User: How can a binder grip a site where greasy helix side chains lie beside an exposed strand, with charges around the rim? The target is a SIMPL domain-containing protein from Mycobacteriales, and the design is a 92-residue minibinder.

Target: MSDVEINVRGAHSVTLPPELGTVHVTLALEGPAPEPVFLAVTTALTEVKASLEARHQTGQGPVTRYSVDQVRMGSHRPWHKDGKKLPLVHTASVSVEATFADFDVLSVWVASAVGVEGLSISHLEWDLTETRRLEVERATRRHAVQDARRRAQDYADALDLGTVVVRSISDTGLNRPAPTPRAAMLAQAAPQGGGDEFSLRPQDVDVDAEVEATFVVAEK

Starting binder: SDKEFIKKLLKMSDDELLDLLKEYAKKYKENGEDYYKEFYGDDDGNAVAASIIHIYAEEVDDAKDEKEQKKYVKRFRKYLKLVLKYLEKLNN

Predicted complex (target, then binder):
């Protein structure tokens, strides 16, 4: 074995069309009395739930999964510049999450949903199925290792050395910096109801793998 | 659950409900959000009922006299009945 060590980083990236789209929805209303506000929110929620349930097929339907949080009630006192004690304003809100496997159905559903008073869409998430993600991740990791070996061999060839032999491999995912929160960035500019500024265009999913590897050269 | 909690509240007299709302308001002023979380627990099992108690405790605390307090207790009872009807429609 030569004393020469070749340290390389192998990487592979795959970009795929999404298979799932998850819509995050908030239904929120307010008013001068809590009872009408609660009724309005729960009535709208019942309609939203019914529309999702009609399309729900576990693992195979246009809606593969949905969830509804508990309705939350609240109140606040509006500020008055003269210090007057204004009546309380009462609120009701609920969050709904729905995952669609059919993006035409998703688009139609969203178009109807934004017509519901108090309904807003906070964001959409695009993803692969769990099975597909695992398959792509496994293949991408193999390609990353192959890339590392190829790079190391290229260096050895350029120096008229022999065939490289792997000494160590490290999964560099352990050393990655924390990603910037995407949800916080998206929330700052959205208009009420998710109108013209909110894109329903499916976003491709990136799957990346990266390894660090050390190779040594076999002596003839 | 919210259903069982609301049923218990609806069995109480208006005087008992008023005392409950006053005590909630007092403890919430002393302990803030920590008391709200302690009141309904770590899960969301009583979250709707707790929110309703919080709303009407604030109204009772802000009320100018006992007549207004009793008005809010009656509204609180009506609201509890409304919410119970809704929760029973959800069928668990």

Model: It has to cover nonpolar surface while giving polar groups partners. Initially, Y79, L82, V83 and Y86 on binder helix 5 surround F38 on a target helix, while binder helix 4 runs along the target's Q70 to S75, mostly strand. Every structure and binding effect here is computed, not measured. Swaps are always in the binder, and each mutant is compared with the parent, the best design so far.

User: Is complex formation favoured or disfavoured by Y36E with L82Y?

Model: Strongly disfavoured, in the prediction. Binder L82 rests against target E35 and F38, while Y36, on binder helix 3, has no lasting target contact. The mutant cannot be placed reliably, so contacts cannot tell us which swap is responsible.

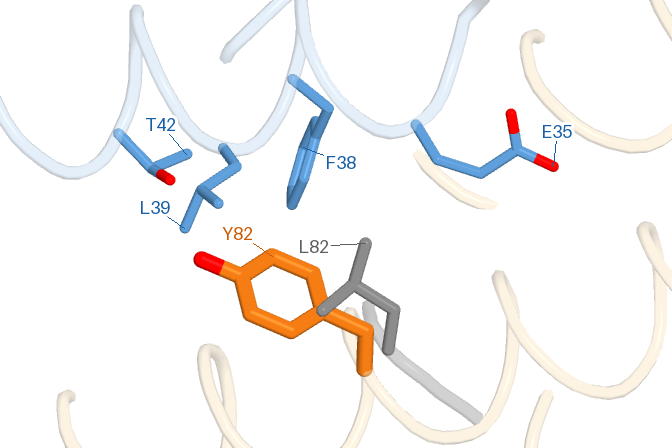
L82Y near target E35, F38 and L39, with the old side chain gray, the new one orange and target residues blue. These views use one predicted model apiece and draw its polar contacts as dashes; only those that persist from model to model count as bonds in the text.

User: What is your best estimate: does Y86S strengthen, weaken or preserve binding?

Model: It weakens it greatly, by this estimate. Binder Y86 covers target F38 and T42, and with serine no dependable arrangement emerges. So short a side chain probably cannot reach the target helix.

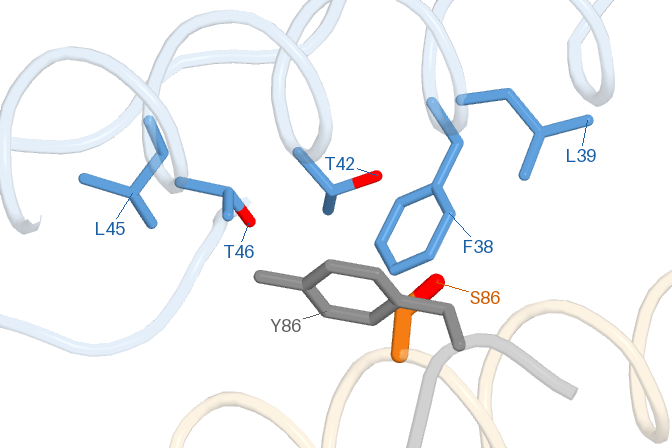
Y86S beside target F38, T42 and L45.

User: How does the E59K, Y86R mutant stack up against the parent?

Model: Roughly level in predicted binding, so the parent stays. The binder docks differently, however. Its R86 trades target F38 and T42 for contact with T43 and a salt bridge to E47, while position 59, on helix 4, leaves target L88 and grazes E35. The new charge pair may compensate for the lost ring.

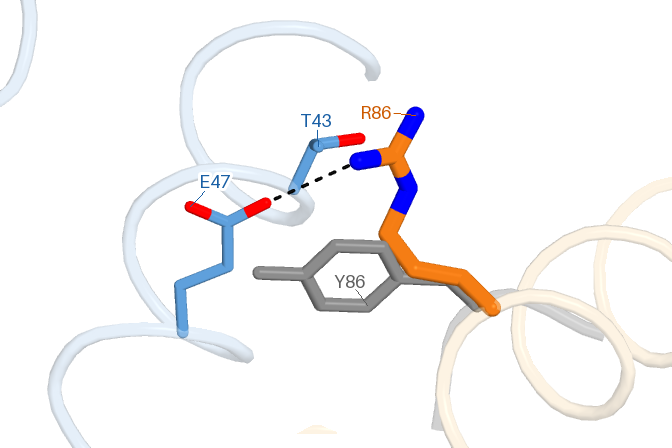
Y86R with target T43 and E47, the old binder overlaid on the new pose.

User: Up, down or flat: binding after I55V and Y56K?

Model: Up, as modelled, and this becomes the parent. Both sit on helix 4. Where I55 meets target G74, the smaller valine fits against M73, G74 and S75. Lysine replaces tyrosine's contact with target P34 and hydrogen bond to E35 with a salt bridge to E35. Elsewhere, binder A47 reaches target R72, binder E58 and E59 leave target L88, and E59 settles by target P34 and the like-charged E35. Closer fit and charge pairing could both contribute.

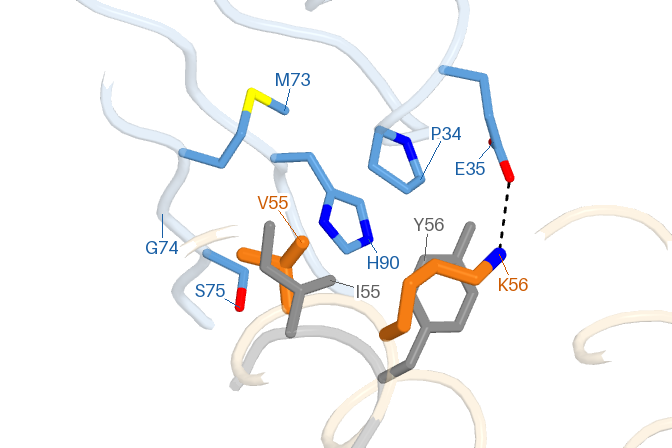
I55V and Y56K among target P34, E35, M73, G74 and S75.

User: Is this binder improved by S51Y?

Model: It appears not; predicted binding worsens sharply. On helix 4, S51 nestles against target R72 and M73, hydrogen bonding to the M73 backbone. Tyrosine bonds instead to target H90 and the G74 backbone, but the binder shifts: its V55 loses target M73 and G74, and its V48 moves off target Q70. The ring seems too bulky for the original fit.

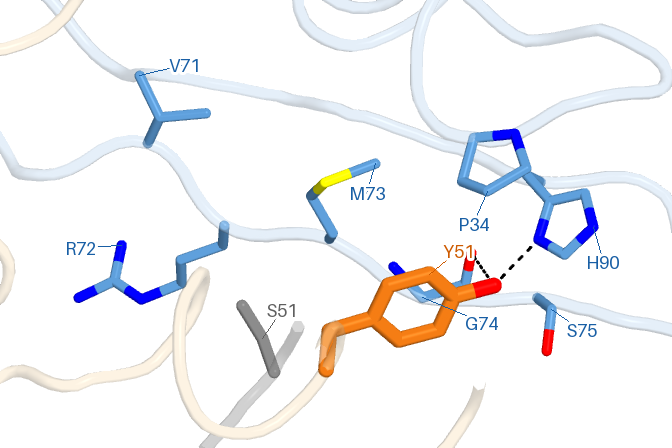
S51Y with target R72, M73, G74, S75 and H90.

User: After A47Y, Y79R and V83K, does binding go down?

Model: Yes, it is predicted to fall steeply, with no trustworthy docking. In the parent, A47 on helix 4 touches target R72, and binder Y79 and V83 both lean on target F38. Two positive charges around that ring plausibly spoil a nonpolar patch, though the added bulk at 47 could also matter.

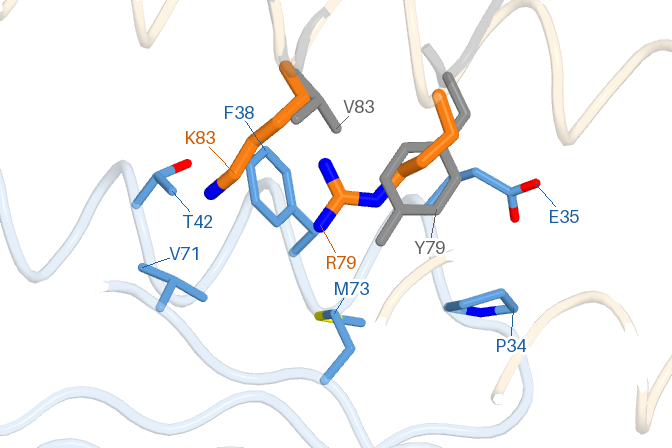
Y79R and V83K near target P34, E35 and F38, the mutant overlaid on the parent's pose.

User: Do K56Y, E58L and Y86S favour or disfavour the complex?

Model: They heavily disfavour it, by calculation, leaving its geometry uncertain. The swaps remove a salt bridge to target E35, a hydrogen bond to S75, and a ring that now spans F38, T42, L45 and V71. Y86S is harmful alone in the starting binder, so it is a likely contributor.

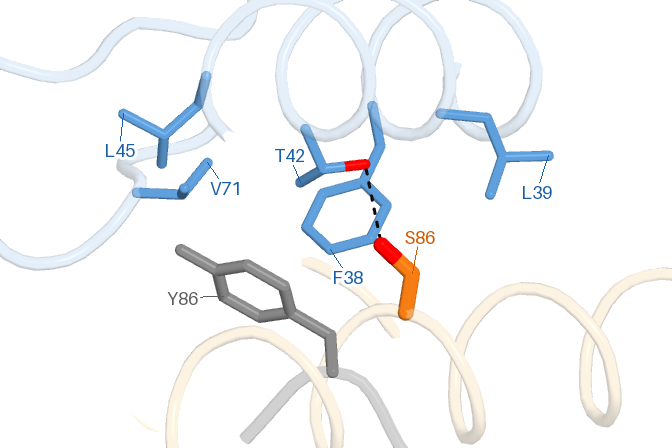
Y86S facing target F38, T42, L45 and V71.

User: Would you estimate that E59Y strengthens, weakens or preserves binding?

Model: It weakens it severely, by this estimate. Binder E59 lies against target P34 and close to E35, so removing its charge might seem helpful. Yet the mutant finds no convincing placement, and the contacts do not explain why.

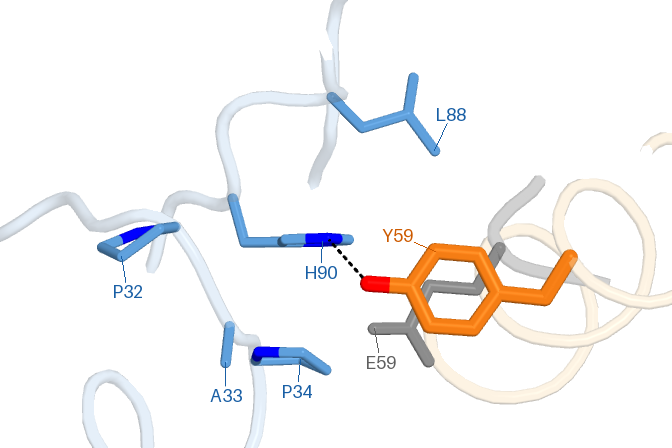
E59Y near target P34, L88 and H90.

User: How does Y79F compare with the parent on binding?

Model: Ahead of it in the prediction, and the swap is carried forward. Phenylalanine keeps the same target neighbours, P34, E35 and F38, although binder Y86 slips off target L45. Only a hydroxyl is removed, which suggests that this spot suits a ring with no polar group to strip of water.

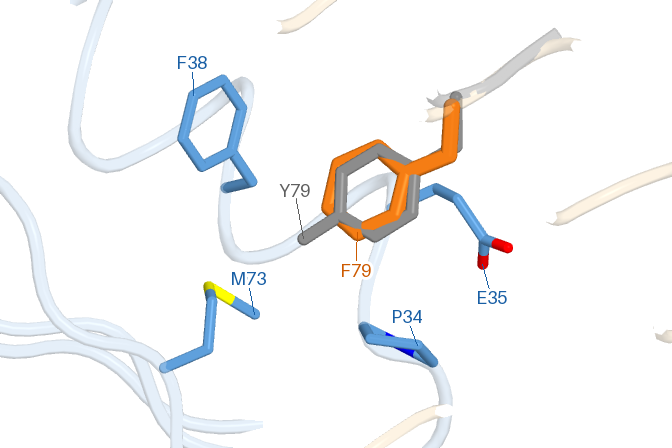
Y79F against target P34, E35 and F38.

User: Up, down or flat after V48E, Y86F and L90G?

Model: Flat, as computed, so the parent is unchanged. On helix 4, E48 keeps target Q70 and adds V71. Binder F86 holds tyrosine's contacts with target F38, T42 and V71, suggesting that the hydroxyl is dispensable. Position 90, on helix 5, only brushes target K49 either way.

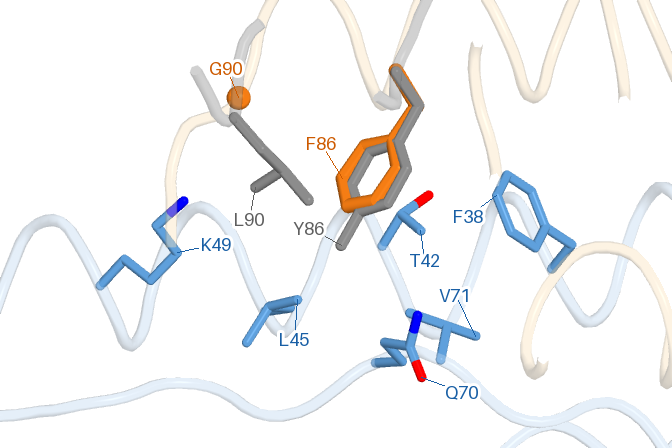
Y86F and L90G with target F38, T42, K49 and V71.

User: Do V48T, E58N and Y86W improve the binder?

Model: It appears so from the prediction, and this is the new parent. Threonine exchanges valine's contact with target Q70 for a hydrogen bond to the V71 backbone. Asparagine preserves the bond to target S75. Tryptophan's broader ring covers target F38, T42 and V71 and also reaches L45. Binder D2, G45 and A47 now engage target Q70, while binder F79 loses target P34. Both the backbone bond and the wider coverage may help, but neither is tested alone.

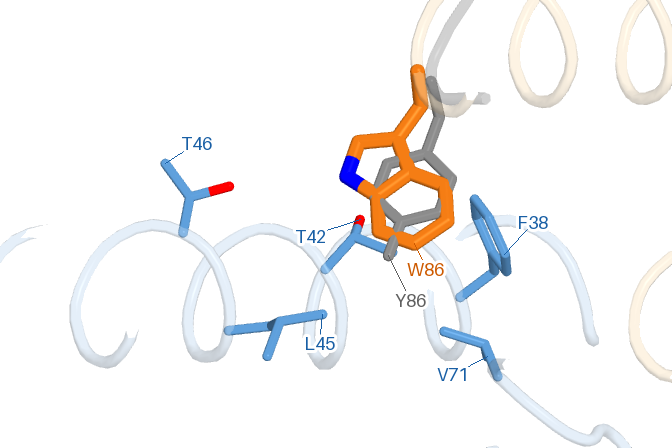
Y86W beside target F38, T42, L45 and V71.

User: Does binding drop after L82V?

Model: No, it is expected to stay level, and the parent keeps leucine. Binder L82 now contacts target F38 and L39, whereas the shorter valine just skims L39. That packing apparently contributes little.

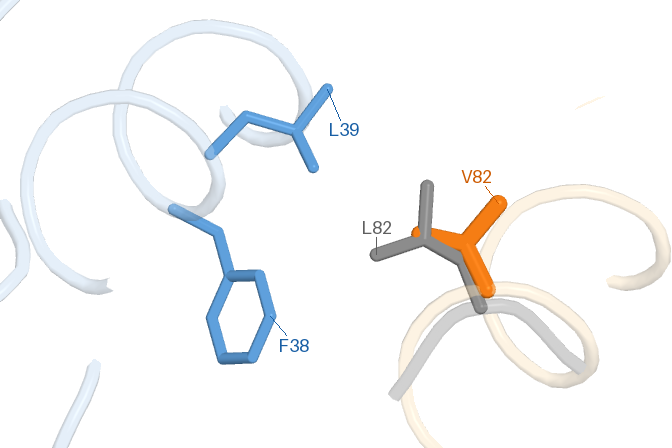
L82V next to target F38 and L39.

User: Is complex formation favoured or disfavoured by K56W, F79R and W86M?

Model: Strongly disfavoured, as modelled, and the binder sits differently. Position 56 gives up its salt bridge to target E35 and hardly reaches L88. Binder R79 leaves target E35, F38 and M73 to hydrogen bond with H90, and binder M86 moves onto the vacated patch. Losing two rings and a charge pair together probably undoes the parent's arrangement.

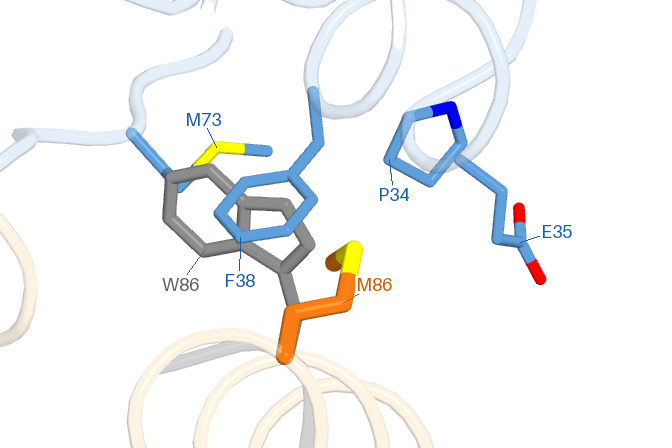
W86M with target E35, F38 and M73, the old binder overlaid on the new pose.

User: By your estimate, do S51D and L82Y strengthen, weaken or preserve binding?

Model: They preserve it, by this estimate, and neither is kept. Compact aspartate retains the bond to the target's M73 backbone and adds a salt bridge to R72, perhaps offset by binder A47 and I52 losing target Q70 and M73, respectively. Tyrosine meets target F38 and L39 as leucine does. It can therefore fit here, which casts suspicion on Y36E in the earlier pair, though the parent differs.

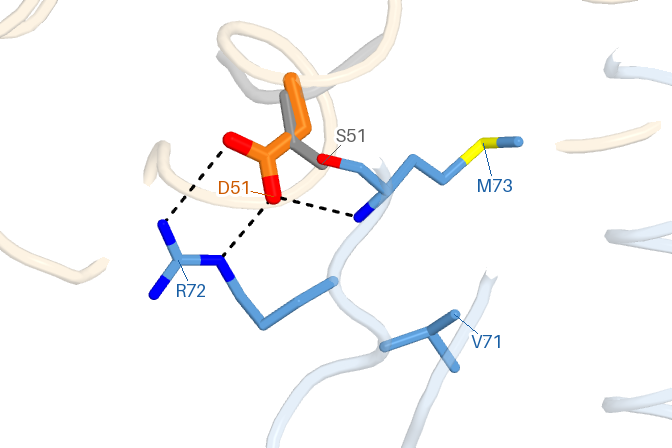
S51D alongside target V71, R72 and M73.

User: How does the F79Y mutant stack up against the parent?

Model: Behind it in predicted binding. With the hydroxyl restored, the ring touches target P34 instead of M73. Binder I52 also loses target M73, binder L82 loses target F38, and the binder's L90 backbone loses its bond to target K49. This again suggests a preference for a nonpolar ring.

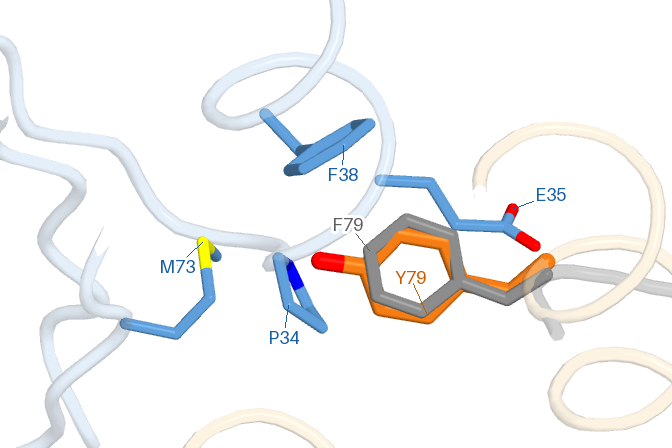
F79Y among target P34, E35, F38 and M73.

User: Binding after G45H and L90E: up, down or flat?

Model: Flat, the prediction says, so the parent stands. Binder loop position 45 bonds to target Q70 through its backbone, which histidine does too. Glutamate forms a salt bridge with target K49 in place of leucine's packing and backbone hydrogen bond, apparently an even trade.

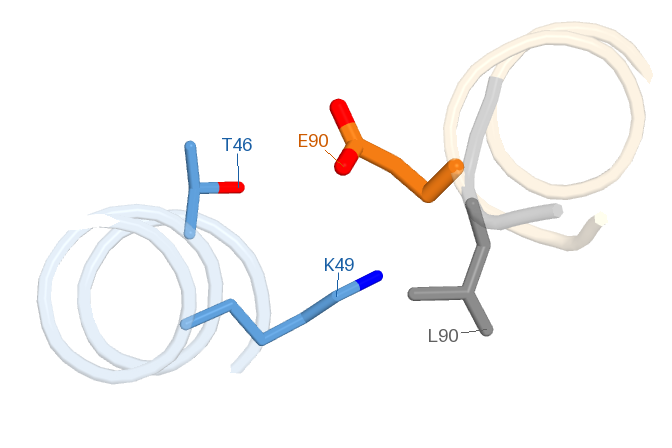
L90E near target T46 and K49.

User: With S51F, N58K and L82K, does binding go down?

Model: Yes, computed binding falls a long way, and no reliable complex emerges. The swaps replace the hydrogen bonding partners of target M73 and S75 and put a charge where leucine meets target F38 and L39. Crowding at binder position 51 would echo S51Y, but the three effects cannot be separated.

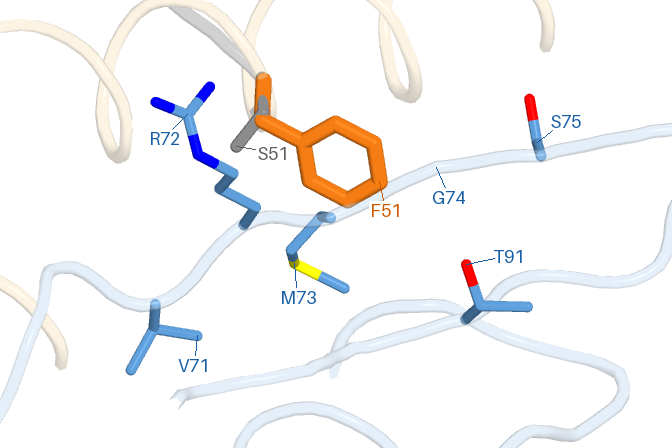
S51F by target R72, M73 and G74, the mutant overlaid on the parent's pose.

User: Which design comes out best overall?

Model: The one carrying V48T, I55V, Y56K, E58N, Y79F and Y86W. It is predicted to bind far better than the start, with a confidently modelled interface.

Final binder: SDKEFIKKLLKMSDDELLDLLKEYAKKYKENGEDYYKEFYGDDDGNATAASIIHVKANEVDDAKDEKEQKKYVKRFRKFLKLVLKWLEKLNN

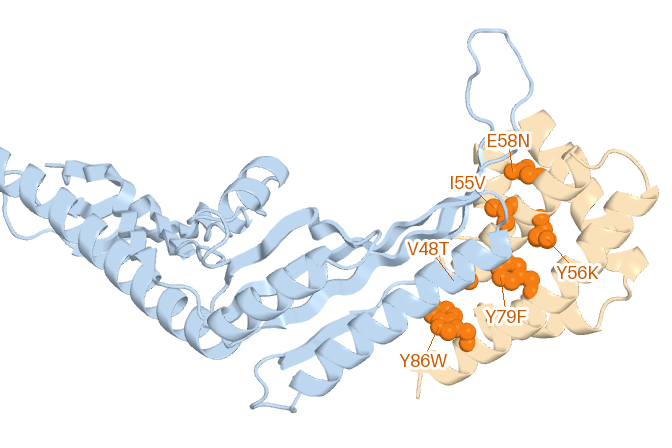
The final complex, with the target pale blue, the binder pale orange and side chains that differ from the start as orange spheres.

User: What does this target want from a binder?

Model: The predictions favour two aromatic side chains on helix 5 around target F38: phenylalanine rather than tyrosine at 79, and a large ring at 86, where tryptophan also covers target T42, L45 and V71. Arginine at 86 keeps pace in one double mutant, but with different docking.

On helix 4, they favour compact residues along the target strand. Binder T48 and S51 hydrogen bond to the backbone of target V71 and M73, binder V55 lies over target M73 to S75, and a polar residue at 58 bonds to target S75. At the rim, binder K56 pairs with target E35, and binder D62 with target R77 and K85. Support for these comes from grouped swaps or contacts, with only S51 probed alone.

Binder positions 45, 82 and 90 tolerate some variety. The predictions argue against rings at 51, serine at 86 and tyrosine at 59, and, less certainly, against positive charges at 79 and 83 beside target F38.